Tuning a nanobody against a NETI motif protein

The starting design was a 122-residue nanobody that lay across a helix and the neighbouring strands of a NETI motif-containing protein from Bacillaceae. All structures and binding outcomes here are computed predictions, and none comes from an assay.

Target sequence: MNKKGFIHMTRKKQFEVQENESIDECLNRIMQEGYMPIRRIEKPIFKEIKQGNKVTYEPAGRHTVFEGIKNV

Starting nanobody: QVQLQESGGGLVQAGGSLRLSCAASGNILSIYVSGWYRQAPGKEREFVAGILRGGSTKYADSVKGRFTISRDNAKNTVYLQMNSLKPEDTAVYYCAVFADPDRSGDYMLLYWGQGTQVTVSS

Folding the sequences together gives this model.
């Protein structure tokens, strides 16, 4: 594993809250993988809409992503 | 905002016990994860124990079987019971909580206490 100037990047990981997974279940998964959550991130979701030959994108909700830092 | 007050540190002989407390105030209904870290002189801060609001716990290998994390929801206080203490447990112990500081649901951060010294003599 390369440990030079990218140690900070390798210590952080994003975890998406999965379908059929609660916030609490995701946080448990983060902790069990050896990370501590440090920040909540929201990502917009866009839905593809087809109208004949045209494709457009409309907002379709948001999902939660956590940033975790490795417990060392 | 969430504010944390640690207590219970001190000087103890090897083999002894201490109980640390971390009282949370402010937006305390939105605390999701609580935990303890420690930092010895010249070392990086390291994870000791964590507890989720659902009760699930995680421990560093170096403290398993000796330390127990628990939470009193009525007092919004997290505890670390430290038994069979060793000189290598000497460190400043920090409480940490992952919380939603304004009840918006859009924003969560990890908050830290100021630390409490634990010294284990031979």
């Amino acid at each position: 594993m390369n440990k030079k100037g990218f140690i900070h990047m390798t210590r952080k990981k994003q975890f998406e809250v999965q379908e059929n997974e609660s916030i609490d279940e995701c946080l448990n998964r983060i902790m069990q993988e050896g990370y501590m959550p440090i920040r909540r991130i929201e990502k917009p979701i866009f839905k593809e809409i087809k109208q004949g030959n045209k494709v457009t994108y409309e907002p379709a909700g948001r999902h939660t992503v956590f940033e975790g830092i490795k417990n060392v | 905002q969430v504010q944390l007050q640690e207590s219970g540190g001190g000087l103890v002989q090897a083999g002894g016990s201490l109980r640390l407390s971390c009282a949370a105030s402010g937006n305390i209904l939105s605390i999701y994860v609580s935990g303890w870290y420690r930092q010895a002189p010249g070392k990086e801060r390291e994870f000791v124990a964590g507890i989720l609001r659902g009760g699930s716990t995680k421990y560093a290998d170096s403290v398993k079987g000796r330390f127990t994390i628990s939470r009193d929801n009525a007092k919004n206080t997290v505890y670390l019971q430290m038994n069979s203490l060793k000189p290598e447990d000497t460190a400043v112990y920090y409480c940490a909580v992952f919380a939603d500081p304004d009840r918006s649901g859009d924003y969560m951060l990890l908050y830290w206490g100021q630390g409490t010294q634990v010294t284990v003599s031979s």

Residues are numbered sequentially along each chain, not by an antibody scheme. The nanobody's CDR1 and CDR2 loops met the target helix carrying I23, D24, L27, N28 and M31, while framework residues Y37 and F47 reached target N71. CDR3 ran beside the target strand from M36 to R40, which begins hydrophobic and continues with two arginines. This design was the initial running best.

The first variant, F98Q, was a far poorer predicted binder. In CDR3, F98 had nestled against target L27, P37, I38, R39 and F66, linking helix and strands. With glutamine, the nanobody could not be placed reliably, which suggests that a polar amide was a poor substitute for the ring on this largely hydrophobic patch.

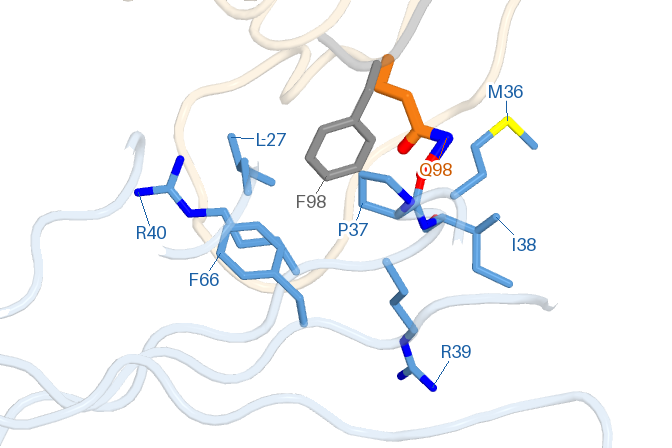
F98Q near target L27, P37, I38 and F66, with the old side chain in gray, the new one in orange and target residues in blue. Only one of the repeated predictions is pictured each time, with dashes for its possible hydrogen bonds; some don't hold up in repeat predictions, and the text doesn't count them.

V33I+F98V+G105L made predicted binding much weaker. Besides removing the ring, it altered V33 in CDR1, which had touched target M31 and M36, and G105 in CDR3, whose backbone had hydrogen-bonded to target R40. No dependable structure emerged, and the variant could not separate the three effects.

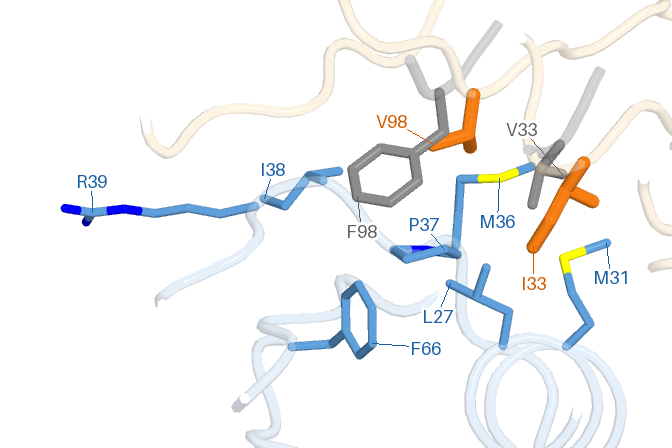
F98V and V33I beside target L27, M31, M36 and F66.

G50M+F98T+M108W left predicted binding about the same. The nanobody shifted, and M50 in CDR2 filled in against target M31 and M36. The smaller T98 touched target P37 and I38 and hydrogen-bonded to the P37 backbone. Binder W108 kept methionine's packing partners, target R40 and F66, and added L27 and R39. Tryptophan may have covered for the missing ring, though no variant tested it alone. These changes were not kept.

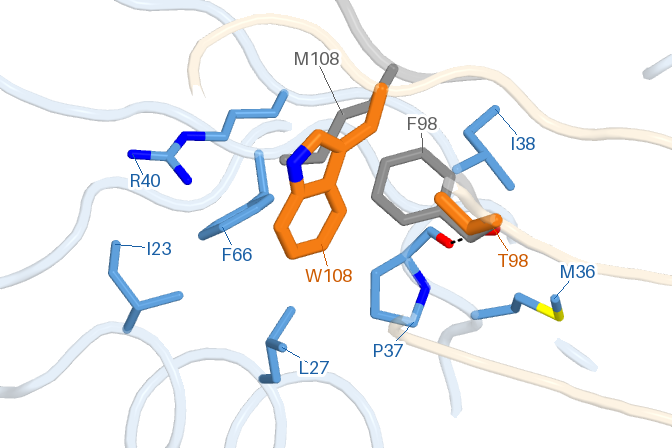
F98T and M108W near target L27, P37, R40 and F66, with the old binder laid onto the new pose.

The predicted effect of Y32N was strongly negative. This CDR1 tyrosine had rested on I23 and L27 of the target helix, and the variant had no convincing placement. Asparagine was probably too short and polar to cover that hydrophobic surface.

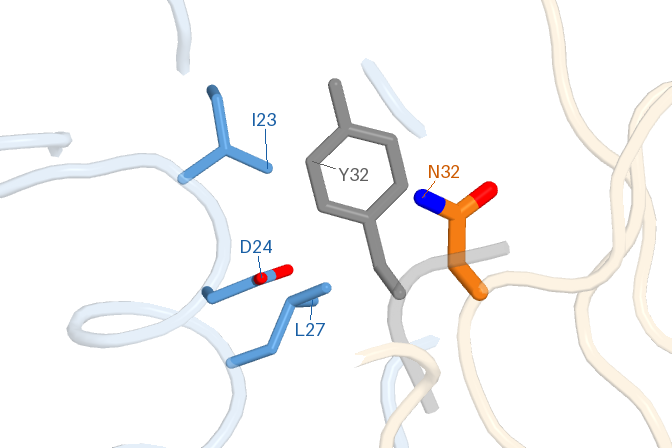
Y32N next to target I23, D24 and L27.

F98V+G105R+D106E was predicted to impair binding severely. Binder V98 reached only target M36 and I38, while R105 and E106 merely grazed the area around target R40 and E42. Binder D100 gained a salt bridge to target R40, but binder M108 lost its backbone hydrogen bond to that residue, suggesting that CDR3 had loosened from the strand.

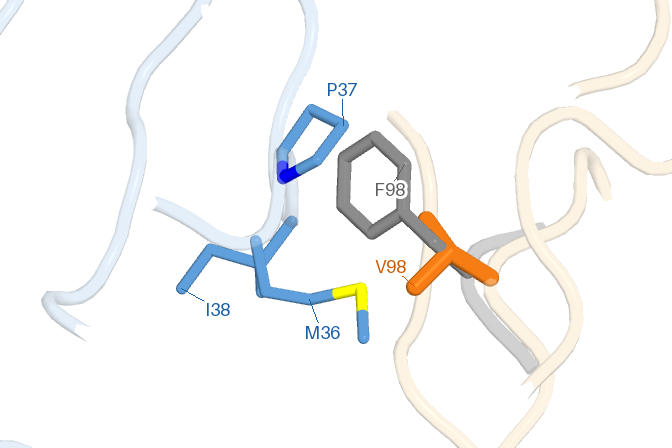
F98V by target M36, P37 and I38, with the old binder laid onto the new pose.

F98V alone also gave a far poorer predicted binder. Valine touched target M36, P37 and I38 but missed L27, R39 and F66, and binder M108 again lost its backbone bond. This change could therefore account for both earlier losses that included it. Being hydrophobic was apparently not enough without the reach to span the patch.

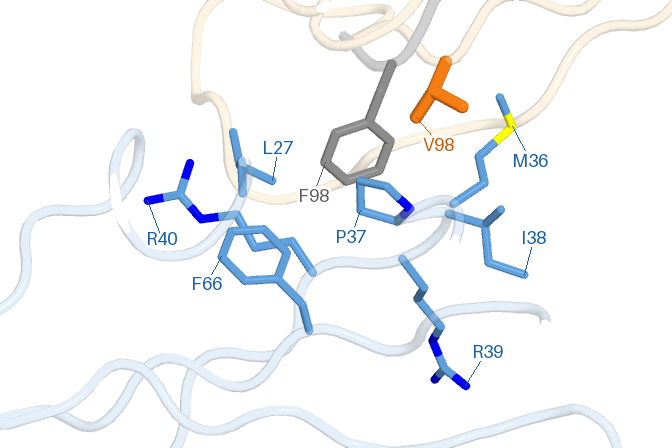
F98V among target L27, M36, P37, I38 and F66.

With M108E, predicted binding was stronger. This CDR3 methionine had lain against target R40 and F66, whereas glutamate ran alongside target R39 and formed a salt bridge with it. Binder Y32, D100 and Y107 all gained polar contacts with target R40, although binder L110 lost its backbone bond to target I38. A negative charge plausibly suited this pair of arginines. The M108E design became the running best.

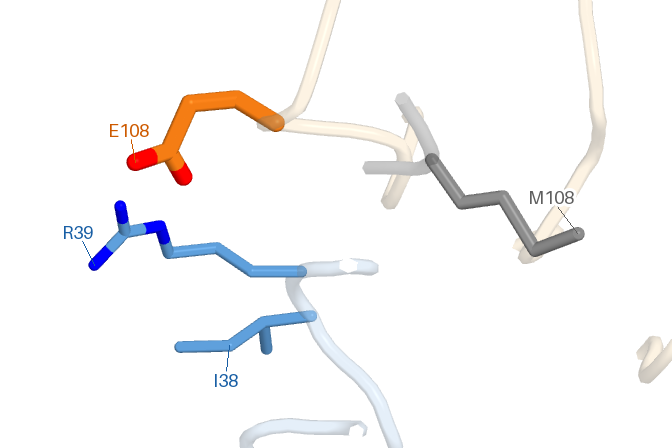
M108E beside target I38 and R39, with the old binder laid onto the new pose.

Adding D102G made no appreciable difference to predicted binding. Neither residue at this CDR3 position held a steady contact with the target. Binder E108 lost its salt bridge while R103 gained a backbone hydrogen bond to target R40, perhaps an even trade. Aspartate stayed.

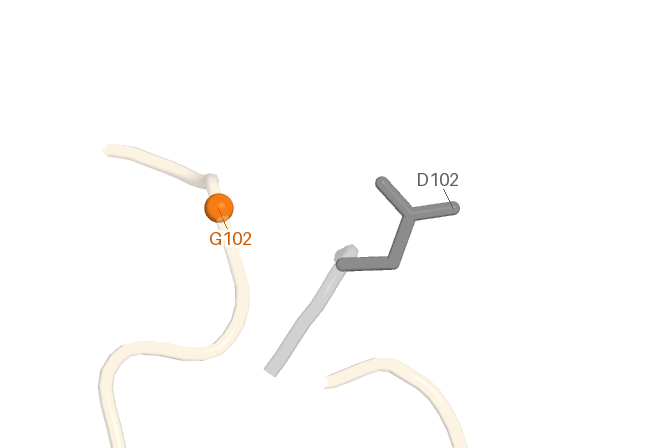
D102G, with no target residue close enough to draw.

G50L+Y107E+L110I had a large negative predicted effect. Binder L50 gained contact with target M31 and M36, and I110 kept leucine's partners, target M36 and I38. However, E107 lacked tyrosine's backbone bond to target R40, and the framework lost Y37's packing against target N71 and E44's salt bridge to target R11. The disturbance was widespread, and no single change could be blamed.

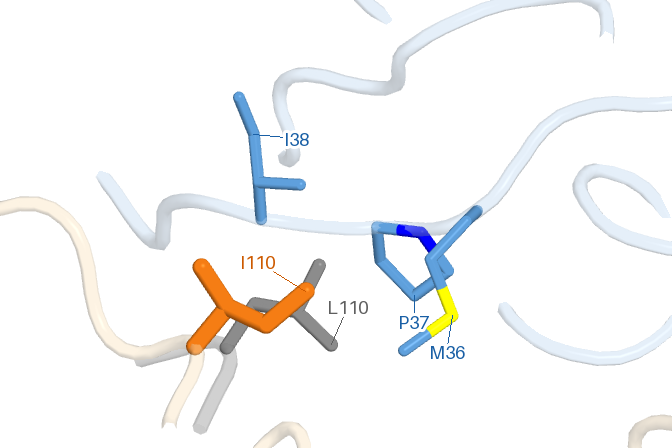
L110I against target M36, P37 and I38.

L109N was predicted to be roughly neutral. In the running best, this CDR3 leucine made a backbone hydrogen bond to target I38, while asparagine only brushed target I38 and R39. Several polar contacts with target R40 also disappeared, so the contacts do not explain the tolerance. The change was not carried forward.

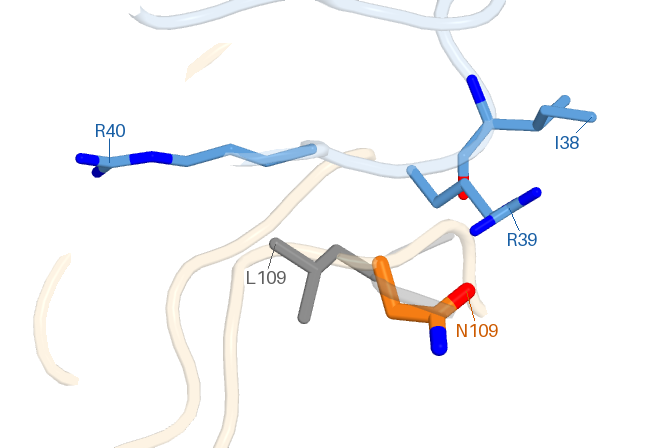
L109N alongside target I38, R39 and R40.

Next door, L110V made predicted binding far weaker. Leucine had covered target M36 and I38, but the shorter valine reached only I38, and binder E108 lost its hold on target R39. Removing one carbon seems to have cost both a hydrophobic contact and support for the nearby salt bridge.

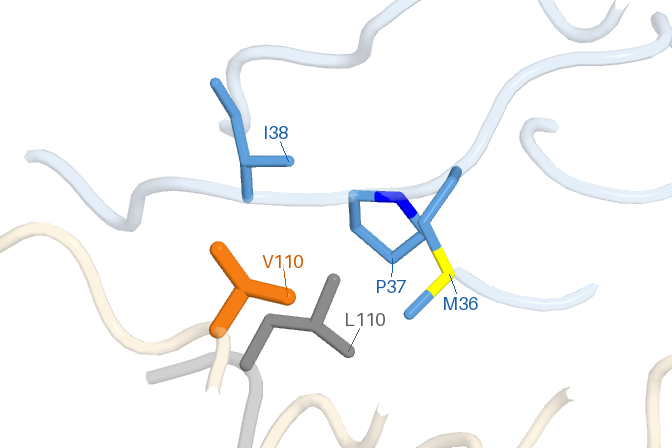
L110V near target M36, P37 and I38.

S56L+K58S+E108F was a much poorer predicted binder. In CDR2, S56 had hydrogen-bonded to target N28, and K58 had lain against target M31 and Q32. The variant removed that hydroxyl, that long side chain and the charge paired with target R39. Any of these may have mattered, and no trustworthy complex was found to distinguish them.

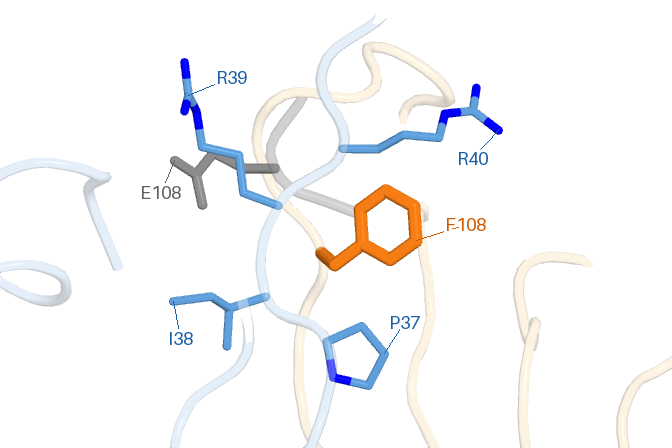
E108F beside target P37, I38, R39 and R40.

V33Y+T57P+Y107E was predicted to impair binding greatly, and its position on the target was uncertain. Tyrosine may have been too bulky where binder V33 had met target M31 and M36. Proline could also have strained CDR2 near target Q32, or glutamate could have unsettled the backbone bond from binder Y107 to target R40.

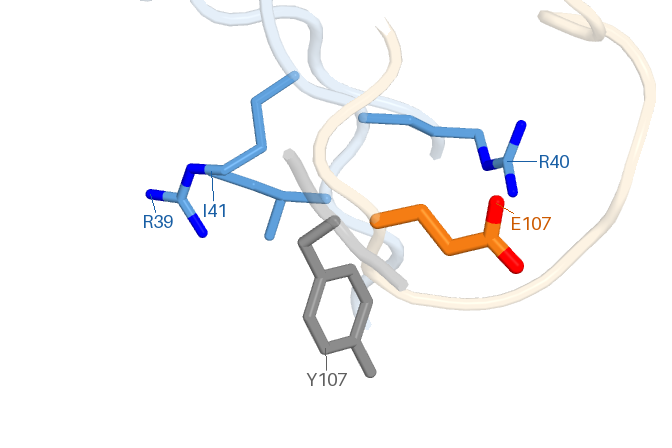
Y107E next to target R39, R40 and I41.

Predicted binding was weaker with F98Y, though the drop was less severe. Tyrosine touched target M36, P37 and I38 but gave up L27, R39 and F66, and the nanobody shifted, losing its salt bridge to target R11. The added hydroxyl probably did not fit where the phenylalanine ring had been tucked.

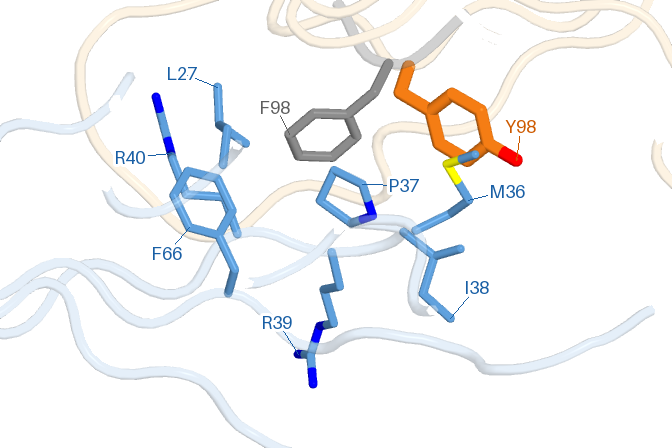
F98Y among target L27, M36, P37, I38 and F66.

S56N left predicted binding essentially unchanged. Asparagine preserved serine's hydrogen bond to target N28 and also packed against it, a natural pairing of polar side chains. Elsewhere, the nanobody traded polar contacts with target R40 for extra packing. The running best stayed as it was.

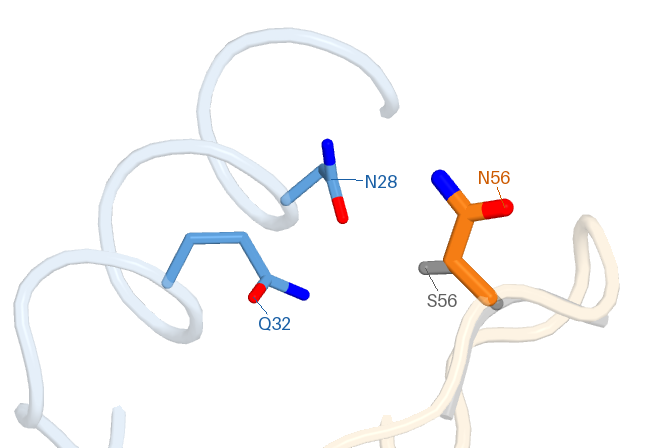
S56N by target N28 and Q32.

For Y32F+G50S+L110R, the predicted effect was sharply negative. Phenylalanine lacked the hydroxyl of binder Y32, which had hydrogen-bonded to target R40. Serine put a polar group near target M31, and arginine brought a charge to hydrophobic target M36 and I38. Given L110V, the loss of leucine is a reasonable suspect, but there was no reliable structure to inspect.

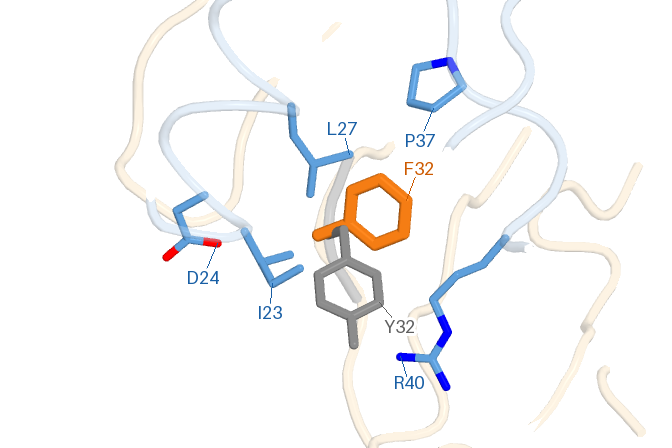
Y32F near target I23, L27, P37 and R40.

Y32K+S56N+Y107E was predicted to improve binding. Binder K32 kept contact with target L27, probably through a long hydrocarbon stem that asparagine had lacked, though its charge sat close to the similarly charged target R40. Binder N56 bonded to and packed against target N28, and E107 only skimmed target I38, R39 and R40. Binder D102 gained a salt bridge to target R40, while E108 stopped packing against target R39. A more acidic CDR3 may have helped, but S56N alone had been neutral and Y107E had appeared in two poorer variants, so the credit belongs to the combination. It became the running best.

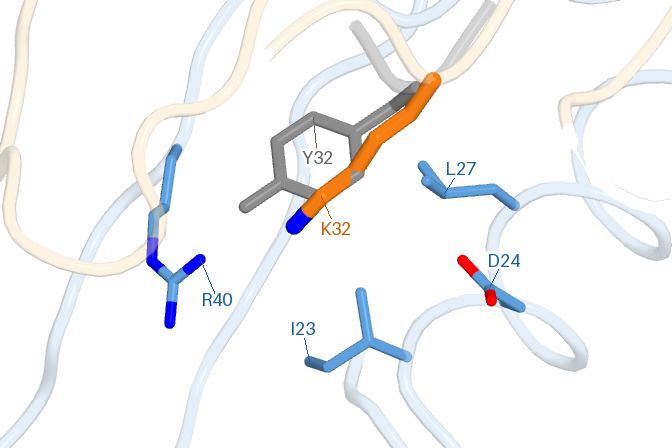
Y32K beside target I23, D24, L27 and R40.

T57S+S104G+D106E was about as good a predicted binder as the running best. Binder S57 retained the backbone hydrogen bond to target Q32, and G104 came lightly against target R40 where serine had made no steady contact. Binder E106 exchanged aspartate's salt bridge with target R39 for packing against target I41. The like-charge pairing at binder K32 vanished, but so did D102's salt bridge. Gains and losses seemingly cancelled, and the changes were not kept.

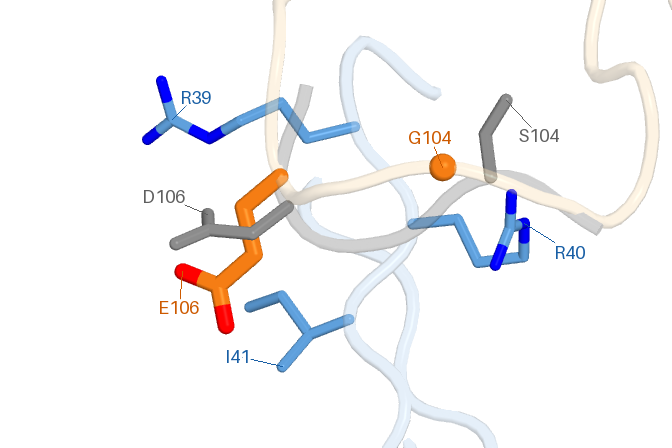
D106E and S104G near target R39, R40 and I41.

The best design overall carried Y32K+S56N+Y107E+M108E. Its predicted binding was far stronger than that of the starting design, and its interface was modelled with confidence.

Final nanobody: QVQLQESGGGLVQAGGSLRLSCAASGNILSIKVSGWYRQAPGKEREFVAGILRGGNTKYADSVKGRFTISRDNAKNTVYLQMNSLKPEDTAVYYCAVFADPDRSGDEELLYWGQGTQVTVSS

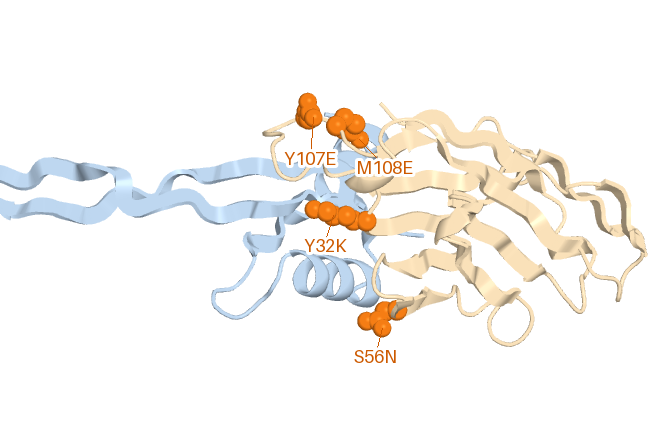
The whole final complex, with the target in pale blue, the binder in pale orange and the side chains that differ from the start as orange spheres.

Against this target, the predictions favored a hydrophobic core in CDR3: phenylalanine at binder position 98 to span target L27, P37, I38 and F66, and leucine at 110 to cover target M36 and I38. Shortening either alone, or making 98 more polar, impaired predicted binding. Losing the ring was tolerated only in a combination that added large hydrophobic side chains elsewhere. Along the helix, the predictions favored a side chain at binder position 32 long enough to reach target L27, and accepted serine or asparagine at 56 opposite target N28. The best design also retained hydrophobic V33 and L52, the R53 salt bridge to target D24, and framework contacts with target R11, N71 and V72.

Around that core, the predictions favored an acidic CDR3 facing target R39 and R40. Glutamate at 108 was the only single change predicted to improve binding, yet the main salt bridges to those arginines in the final model came from binder D100, D102 and D106, so the loop's overall charge may matter more than any one pairing. The pattern to aim for is negative charge near the arginines, while avoiding changes that shrink the hydrophobic anchors or put polar groups in their place.